Stepwise mutations in a helical minibinder against a DUF1642 domain from Enterococcus faecium

One leucine, on a helix near the end of the target, sat at the center of this binding site: five binder side chains leaned on it at once. The target was a DUF1642 domain-containing protein from Enterococcus faecium, and the binder was an 83-residue helical minibinder. Every structure and every effect described here was computed by a prediction model, not measured, and may not reflect real binding.

Target sequence: MNKQIDEPQKPVVPKFVAEWFEKHKRNLDYSIWEYIREWDQQDRFSDFHQWFDKEPNNPIEILIRMKDGYEVEKEPLWAIKNADGNYLTKCALWGKDGVNYSFECNPSYRLLFTDKATADAAALLVNGIVEEVAER

Starting binder sequence: NELEELEEEVEELAKEAARNPNSKKNTEKFIKLAKRAKKLKEEIESSSSSSDSEEEKEILHQVIHQLINIIFYLVEMERSKNQ

Folding the sequences together gives this model.
Amino acid sequence: MNKQIDEPQKPVVPKFVAEWFEKHKRNLDYSIWEYIREWDQQDRFSDFHQWFDKEPNNPIEILIRMKDGYEVEKEPLWAIKNADGNYLTKCALWGKDGVNYSFECNPSYRLLFTDKATADAAALLVNGIVEEVAER
Amino acid sequence: NELEELEEEVEELAKEAARNPNSKKNTEKFIKLAKRAKKLKEEIESSSSSSDSEEEKEILHQVIHQLINIIFYLVEMERSKNQ
Repeated sequence: MNKQIDEPQKPVVPKFVAEWFEKHKRNLDYSIWEYIREWDQQDRFSDFHQWFDKEPNNPIEILIRMKDGYEVEKEPLWAIKNADGNYLTKCALWGKDGVNYSFECNPSYRLLFTDKATADAAALLVNGIVEEVAER
Repeated sequence: NELEELEEEVEELAKEAARNPNSKKNTEKFIKLAKRAKKLKEEIESSSSSSDSEEEKEILHQVIHQLINIIFYLVEMERSKNQ
């Protein structure tokens, strides 16, 4: 008589957890044990340490489950818009001098930044406004 | 001269960004140079004079344009990673 096995849900984790996992996945059990053993020597201000210390849903179990697949939490993206409501986009090359930029109304062509500080700096240069892009 | 120094640093960053796209070091340098360029633009525009100010404005416009082109080495690599 076969017992039904519930399909486990894939963990959804922050990017820095995925990065730690990918670095250590070949020796995951040992790496987790060593991390805990050397707790006082860890960088307590790192995002991973703070997550490991504060995650209420058993971070060790989460890391072990990631071996069977996981998804990464979406990070916000940033676009730049001018006063006319047009988006900063990358132009096609014109002649021989390289890449240029333009402001276009079609949001499908807008540049998307993963780093807000970079988007803020770019907006200063083009006199635009940074807009958070909500992805599904 | 502050404008000359900025021009040299931006040109150097353009070369490094083309060689090593999506570099965190280059992104941090871009942010720093962009802020310096904006500040210098405001100073030059506020202390207007005739021909000397126009020459400085033209040079600064070219420096800012080069900075904007550097964005494309930084953004294009980061965007393609997630999409």

That leucine is the target's L125. In the starting model it was covered by F30 and A34 from the binder's second helix and by I64, L67 and I68 from its third. Around it, I31 rested on the target's A117, T118 and A121, while F72 lay across a loop region that included K90 and Y101. Polar contacts sat farther out: K38 hydrogen-bonded to the target's N127, H65 to N100, and E78 to T114. Each step below mutated the current template, meaning the best design so far.

The first step was the mutation E to Q at position 78, on the binder's third helix, and it was predicted to bind about as well as the template, which stayed in place. E78 had hydrogen-bonded to the target's T114, and Q78 kept that bond. The two side chains are close in size, so the negative charge itself probably mattered little here.

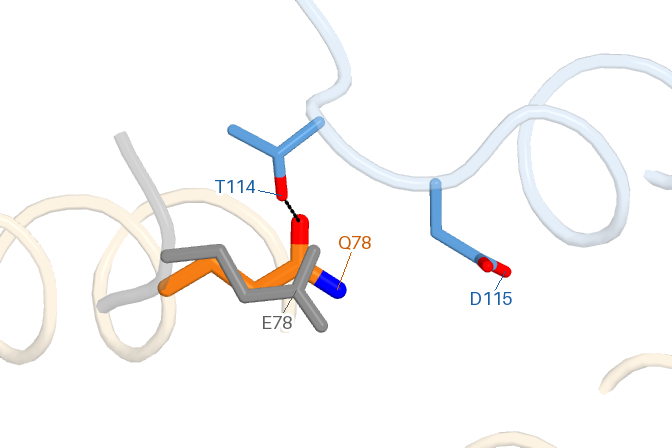
E78Q on the binder, with the old side chain in gray, the new one in orange, and the target's T114 and D115 in blue. Only one of the repeated predictions is pictured each time, with dashes for its possible hydrogen bonds; the text follows the consensus of the predictions, so the two can differ.

Next came two mutations together, I to V at position 31 and L to P at position 67. The pair was predicted to bind far worse, and the template was kept. I31 had rested on the target's A117, T118 and A121, and L67 on L125; with both changed, the model no longer placed the binder with confidence. Proline disrupts helices, so P67 may have done much of the harm, but the two effects were not separated.

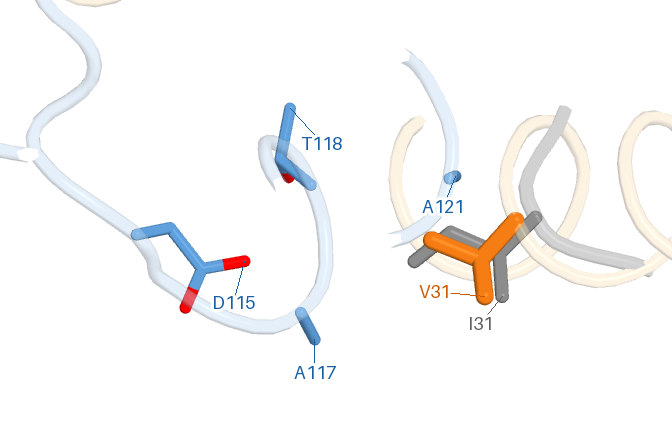
I31V on the binder's second helix, near the target's D115, A117, T118 and A121.

Position 31 was then mutated alone, from I to L. The result was predicted to bind worse, so the template did not change. L31 still touched the target's A121 but traded A117 and T118 for D120, and the neighboring F30 lost its contacts with T118 and L125. Leucine is as greasy as isoleucine but branches differently, so shape was the likelier problem.

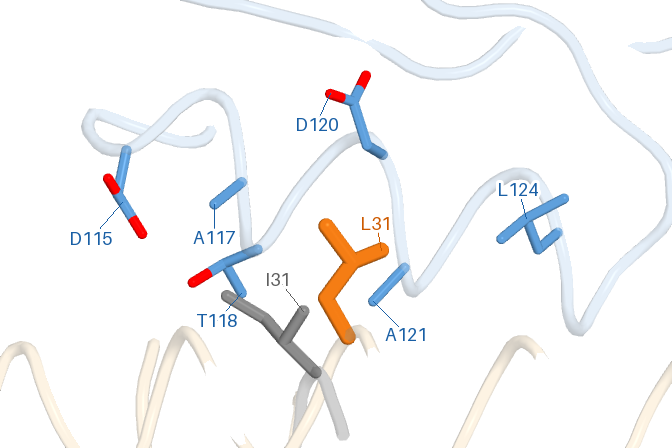
I31L on the binder, with the target's D115, A117, T118, D120, A121 and L124.

At position 38, also on the second helix, the mutation was K to L. It too was predicted to bind worse and was set aside. K38 had packed against the target's L124 while hydrogen-bonding to N127. L38 kept L124 and added L125, but it could not make the hydrogen bond. That loss probably outweighed the extra nonpolar contact.

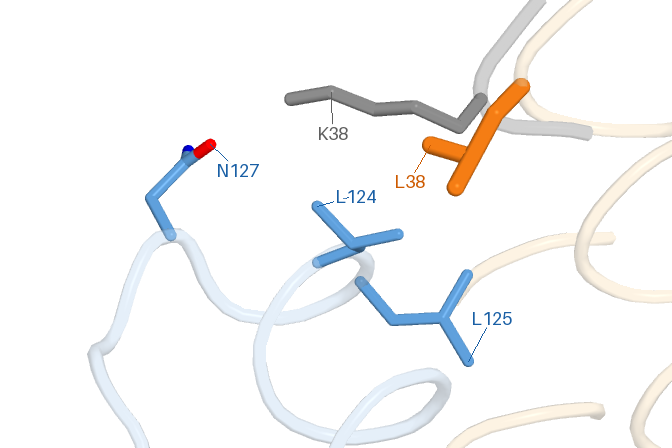
K38L on the binder, beside the target's L124, L125 and N127.

The following mutation was T to E at position 27, near the start of the second helix. This version was predicted to bind better and became the template. T27 had made only faint contact with the target's D115 and T118, whereas E27 hydrogen-bonded to T118. The new bond may have helped, but E27 also placed a negative charge near the negative D115, so the contacts explain the gain only in part.

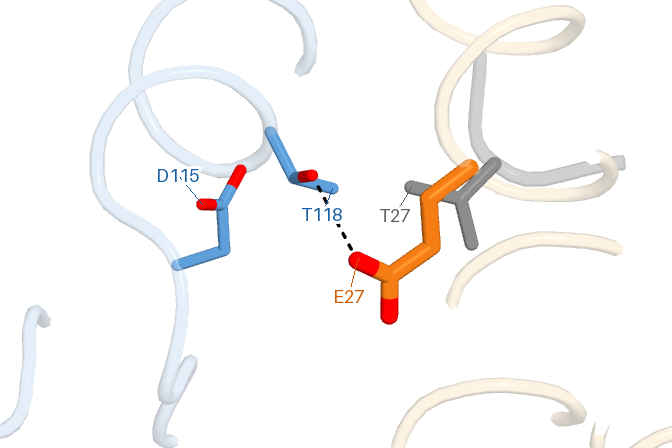
T27E on the binder, facing the target's D115 and T118.

Position 31 came up again, this time with the mutation I to W. The change was predicted to bind far worse, and the template stayed as it was. I31 had fitted against the target's A117, T118 and A121; with W31 there was no longer a reliable placement for the binder. Tryptophan is much larger than isoleucine, and there was probably no room for it against these small residues.

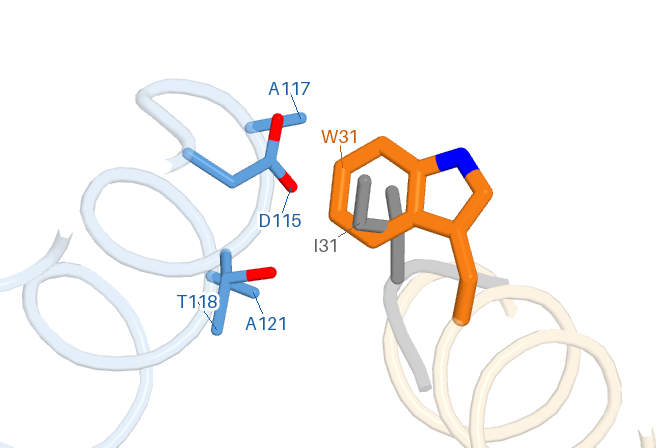
I31W on the binder, against the target's D115, A117, T118 and A121.

On the third helix, the mutation F to Q at position 72 was predicted to bind better, and it was carried forward. F72 had spread over the target's L88, T89, K90, Y101 and L111. Q72 gave up that broad contact, touched C91 instead, and hydrogen-bonded through its side chain to the backbone of T89. A polar side chain probably suited this exposed stretch of backbone, even though a salt bridge between the binder's E76 and the target's K90 was lost.

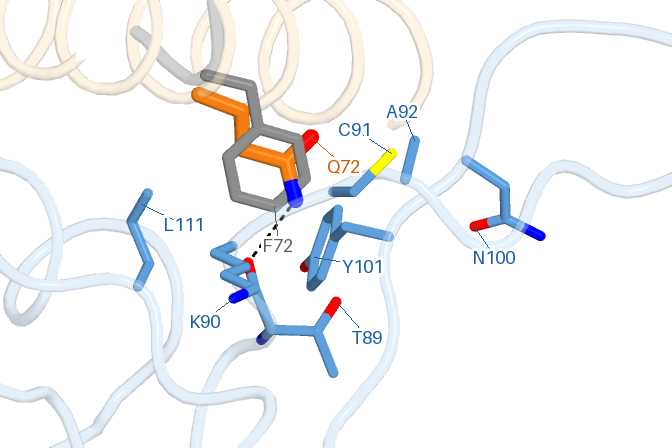
F72Q on the binder, with the target's T89, K90, C91, A92, N100, Y101 and L111.

Two mutations were then made together: F to Y at position 30 and Q to H at position 72. The double mutant was predicted to bind far worse, leaving the template unchanged. Y30 kept the target's T118, A121 and A122 but lost L125. H72 still hydrogen-bonded to the backbone of T89, while its packing moved from C91 to A92 and L111. The added hydroxyl on Y30 may have sat poorly among nonpolar neighbors, but the pair does not show which mutation did the damage.

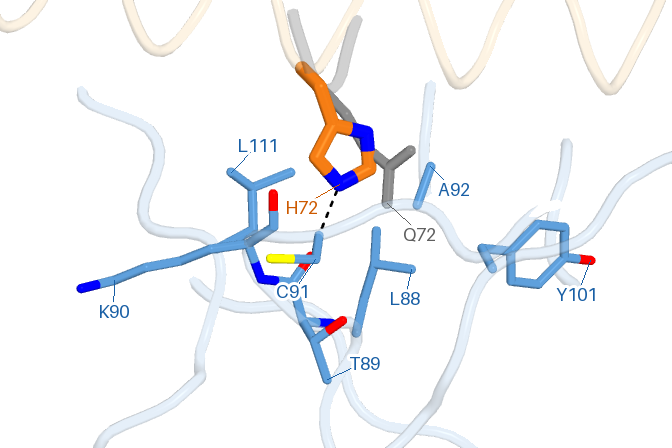
Q72H on the binder, among the target's L88, T89, K90, C91, A92, Y101 and L111.

Another pair followed, L to V at position 67 and R to L at position 79, both on the third helix. Together they were predicted to bind far worse, so neither was kept. L67 had packed on the target's L125, and R79 had only grazed L112; in the double mutant neither position had a trustworthy pose. Valine is smaller than leucine and may have left L125 less well covered, though R79L cannot be ruled out as a cause.

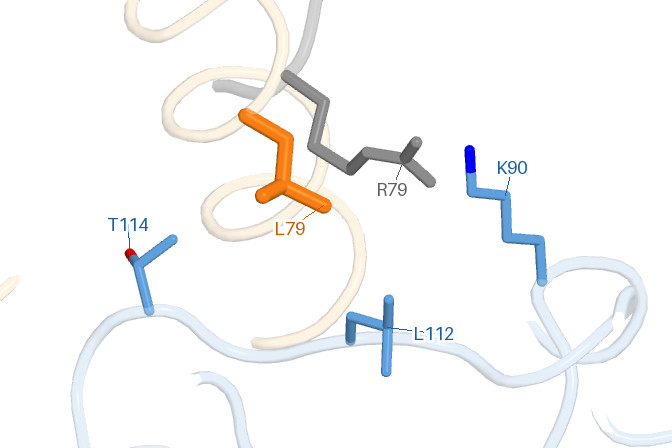
R79L on the binder, near the target's K90, L112 and T114.

The mutation Q to N at position 66 was predicted to make no real difference to binding, and the template was retained. Q66 had no lasting contact with the target, and N66 made only a faint one with V99. Both are polar amides, and with so little contact at stake, a flat result is unsurprising.

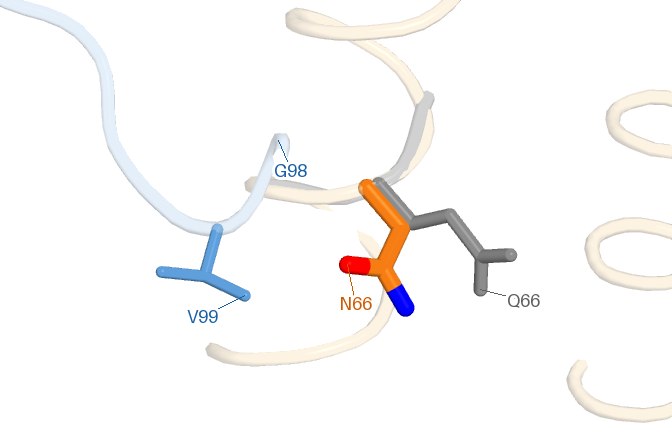
Q66N on the binder, close to the target's G98 and V99.

At position 68, the mutation was I to F. The new version was predicted to bind far worse, and the template held. I68 had packed on the target's Y101, A122, L125 and V126. F68 kept only V126 from that set and reached L88 instead, while the whole binder shifted in its predicted position. The bulkier ring probably did not fit the space that isoleucine had filled.

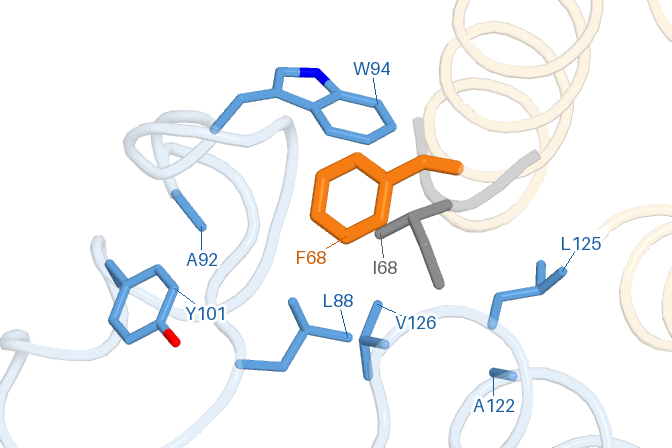
I68F on the binder, with the target's L88, A92, W94, Y101, A122, L125 and V126.

Position 27 was revisited with the mutation E to N. This was predicted to bind about equally well, so the template remained. E27 had hydrogen-bonded to the target's T118 and packed on it, with its charge near D115; N27 barely reached T118. Losing a hydrogen bond while easing the clash of like charges might balance out, but the contacts do not settle it.

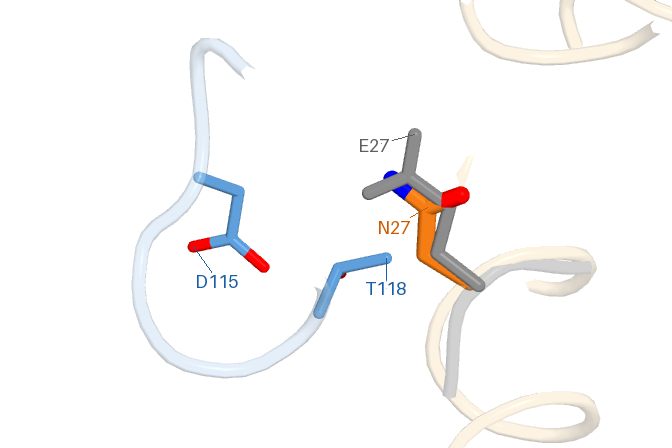
E27N on the binder, opposite the target's D115 and T118.

Then I was mutated to R at position 71, on the third helix. The result was predicted to bind far worse and was not adopted. I71 had packed on the target's T118, and with R71 the model lost any dependable pose. A long, positively charged side chain was probably a poor replacement for a compact nonpolar one at this buried contact.

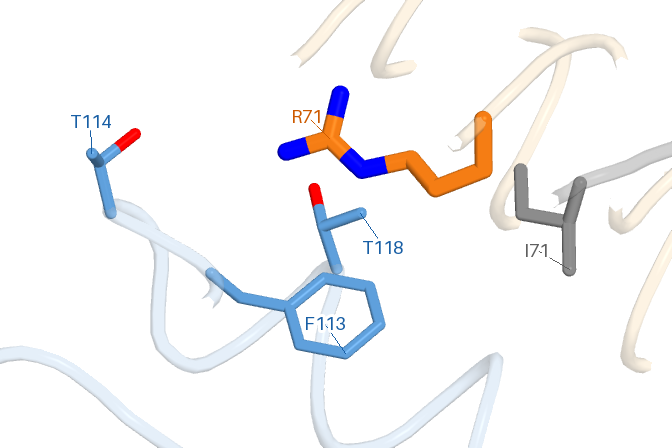
I71R on the binder, near the target's F113, T114 and T118.

The next step combined I to L at position 44 with N to F at position 69. The pair was predicted to bind better and became the new template. Position 44 had no lasting contact with the target before or after. N69 had only brushed the target's A92, W94 and V99, whereas F69 packed against all three. A nonpolar aromatic ring suits such neighbors, so F69 is the likelier source of the gain, although the two mutations were never tested apart. K38 and H65 also gained hydrogen bonds to the target's backbone, at L124 and V99.

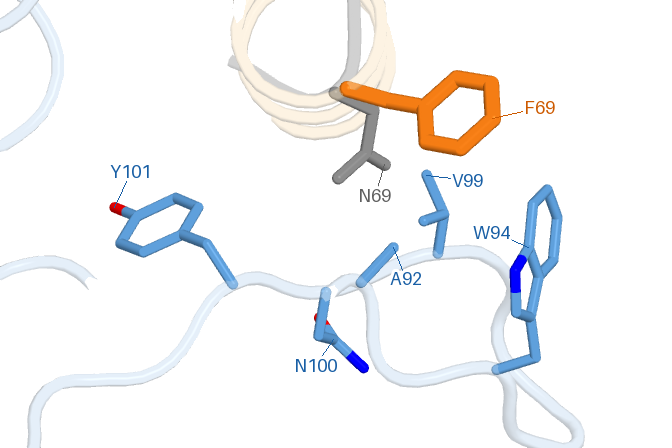
N69F on the binder, against the target's A92, W94, V99, N100 and Y101.

With position 27 still E, the mutation E to M was tried there. It was predicted to bind worse, and the template was left alone. M27 only grazed the target's T118 and lost the hydrogen bond. Elsewhere, K38 lost its bond to the backbone of L124, and H65 lost its bonds to V99 and N100. A nonpolar side chain beside the charged D115 and polar T118 was probably a poor match.

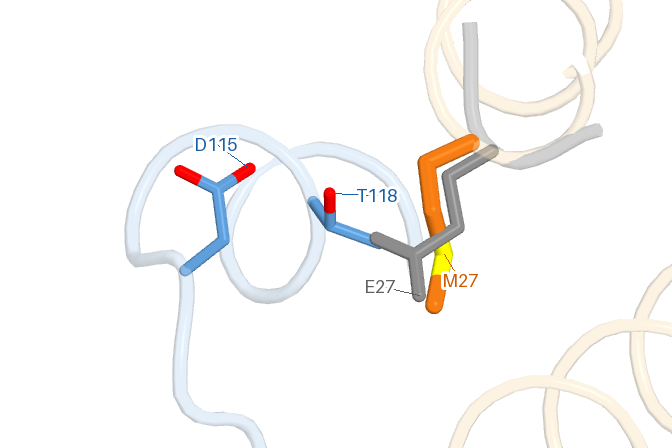
E27M on the binder, by the target's D115 and T118.

F was mutated to N at position 30, on the second helix. This was predicted to bind far worse, and the template was not replaced. F30 had packed on the target's T118, A121, A122 and L125; with N30 no convincing pose remained. A small polar amide could not supply the large nonpolar surface that phenylalanine had offered there.

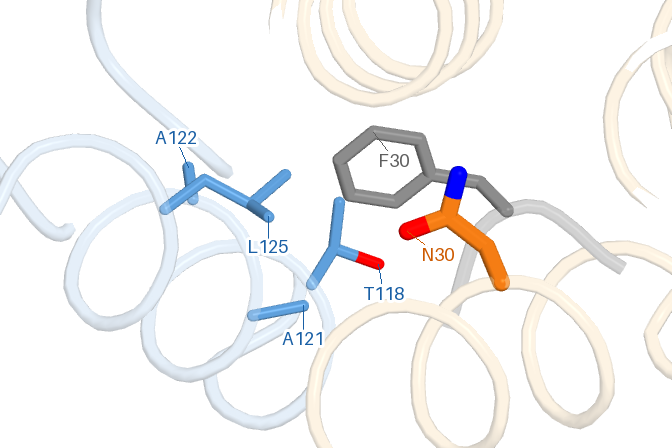
F30N on the binder, with the target's T118, A121, A122 and L125.

The best design therefore carried four mutations relative to the start: T27E, I44L, N69F and F72Q. It was predicted to bind far better than the starting binder.

Best binder sequence: NELEELEEEVEELAKEAARNPNSKKNEEKFIKLAKRAKKLKEELESSSSSSDSEEEKEILHQVIHQLIFIIQYLVEMERSKNQ

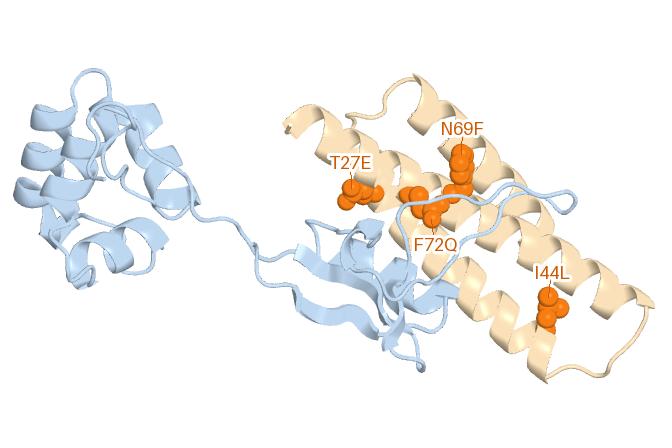
The whole complex, with the target in pale blue, the binder in pale orange, and the side chains that differ from the start shown as orange spheres.

Taken together, the predictions favor a binder that covers the target's L125 and the neighboring helix surface with well-fitted nonpolar side chains. Position 30 wants phenylalanine: asparagine failed there, and tyrosine was part of a failed pair. Position 31 wants isoleucine, since leucine was worse and tryptophan far worse, while valine was seen only beside a proline. Isoleucine is also favored at 68 over phenylalanine, and at 71 over arginine. Leucine at 67 looks worth keeping, though both of its replacements were tested alongside other mutations.

Around this core, the predictions favor polar side chains that can hydrogen-bond. Lysine at 38 should stay, to reach the target's N127. Glutamine at 72 suits the backbone near T89 better than phenylalanine did. At 27, glutamate and asparagine came out level and methionine worse, so a polar residue is the safer choice. At 69, an aromatic ring against the target's A92, W94 and V99 looks promising, with the caution that I44L came with it. Positions 66 and 78 tolerated the close swaps tried there. The changes to avoid are extra bulk or charge in the nonpolar core, and the loss of polar contacts at its edge.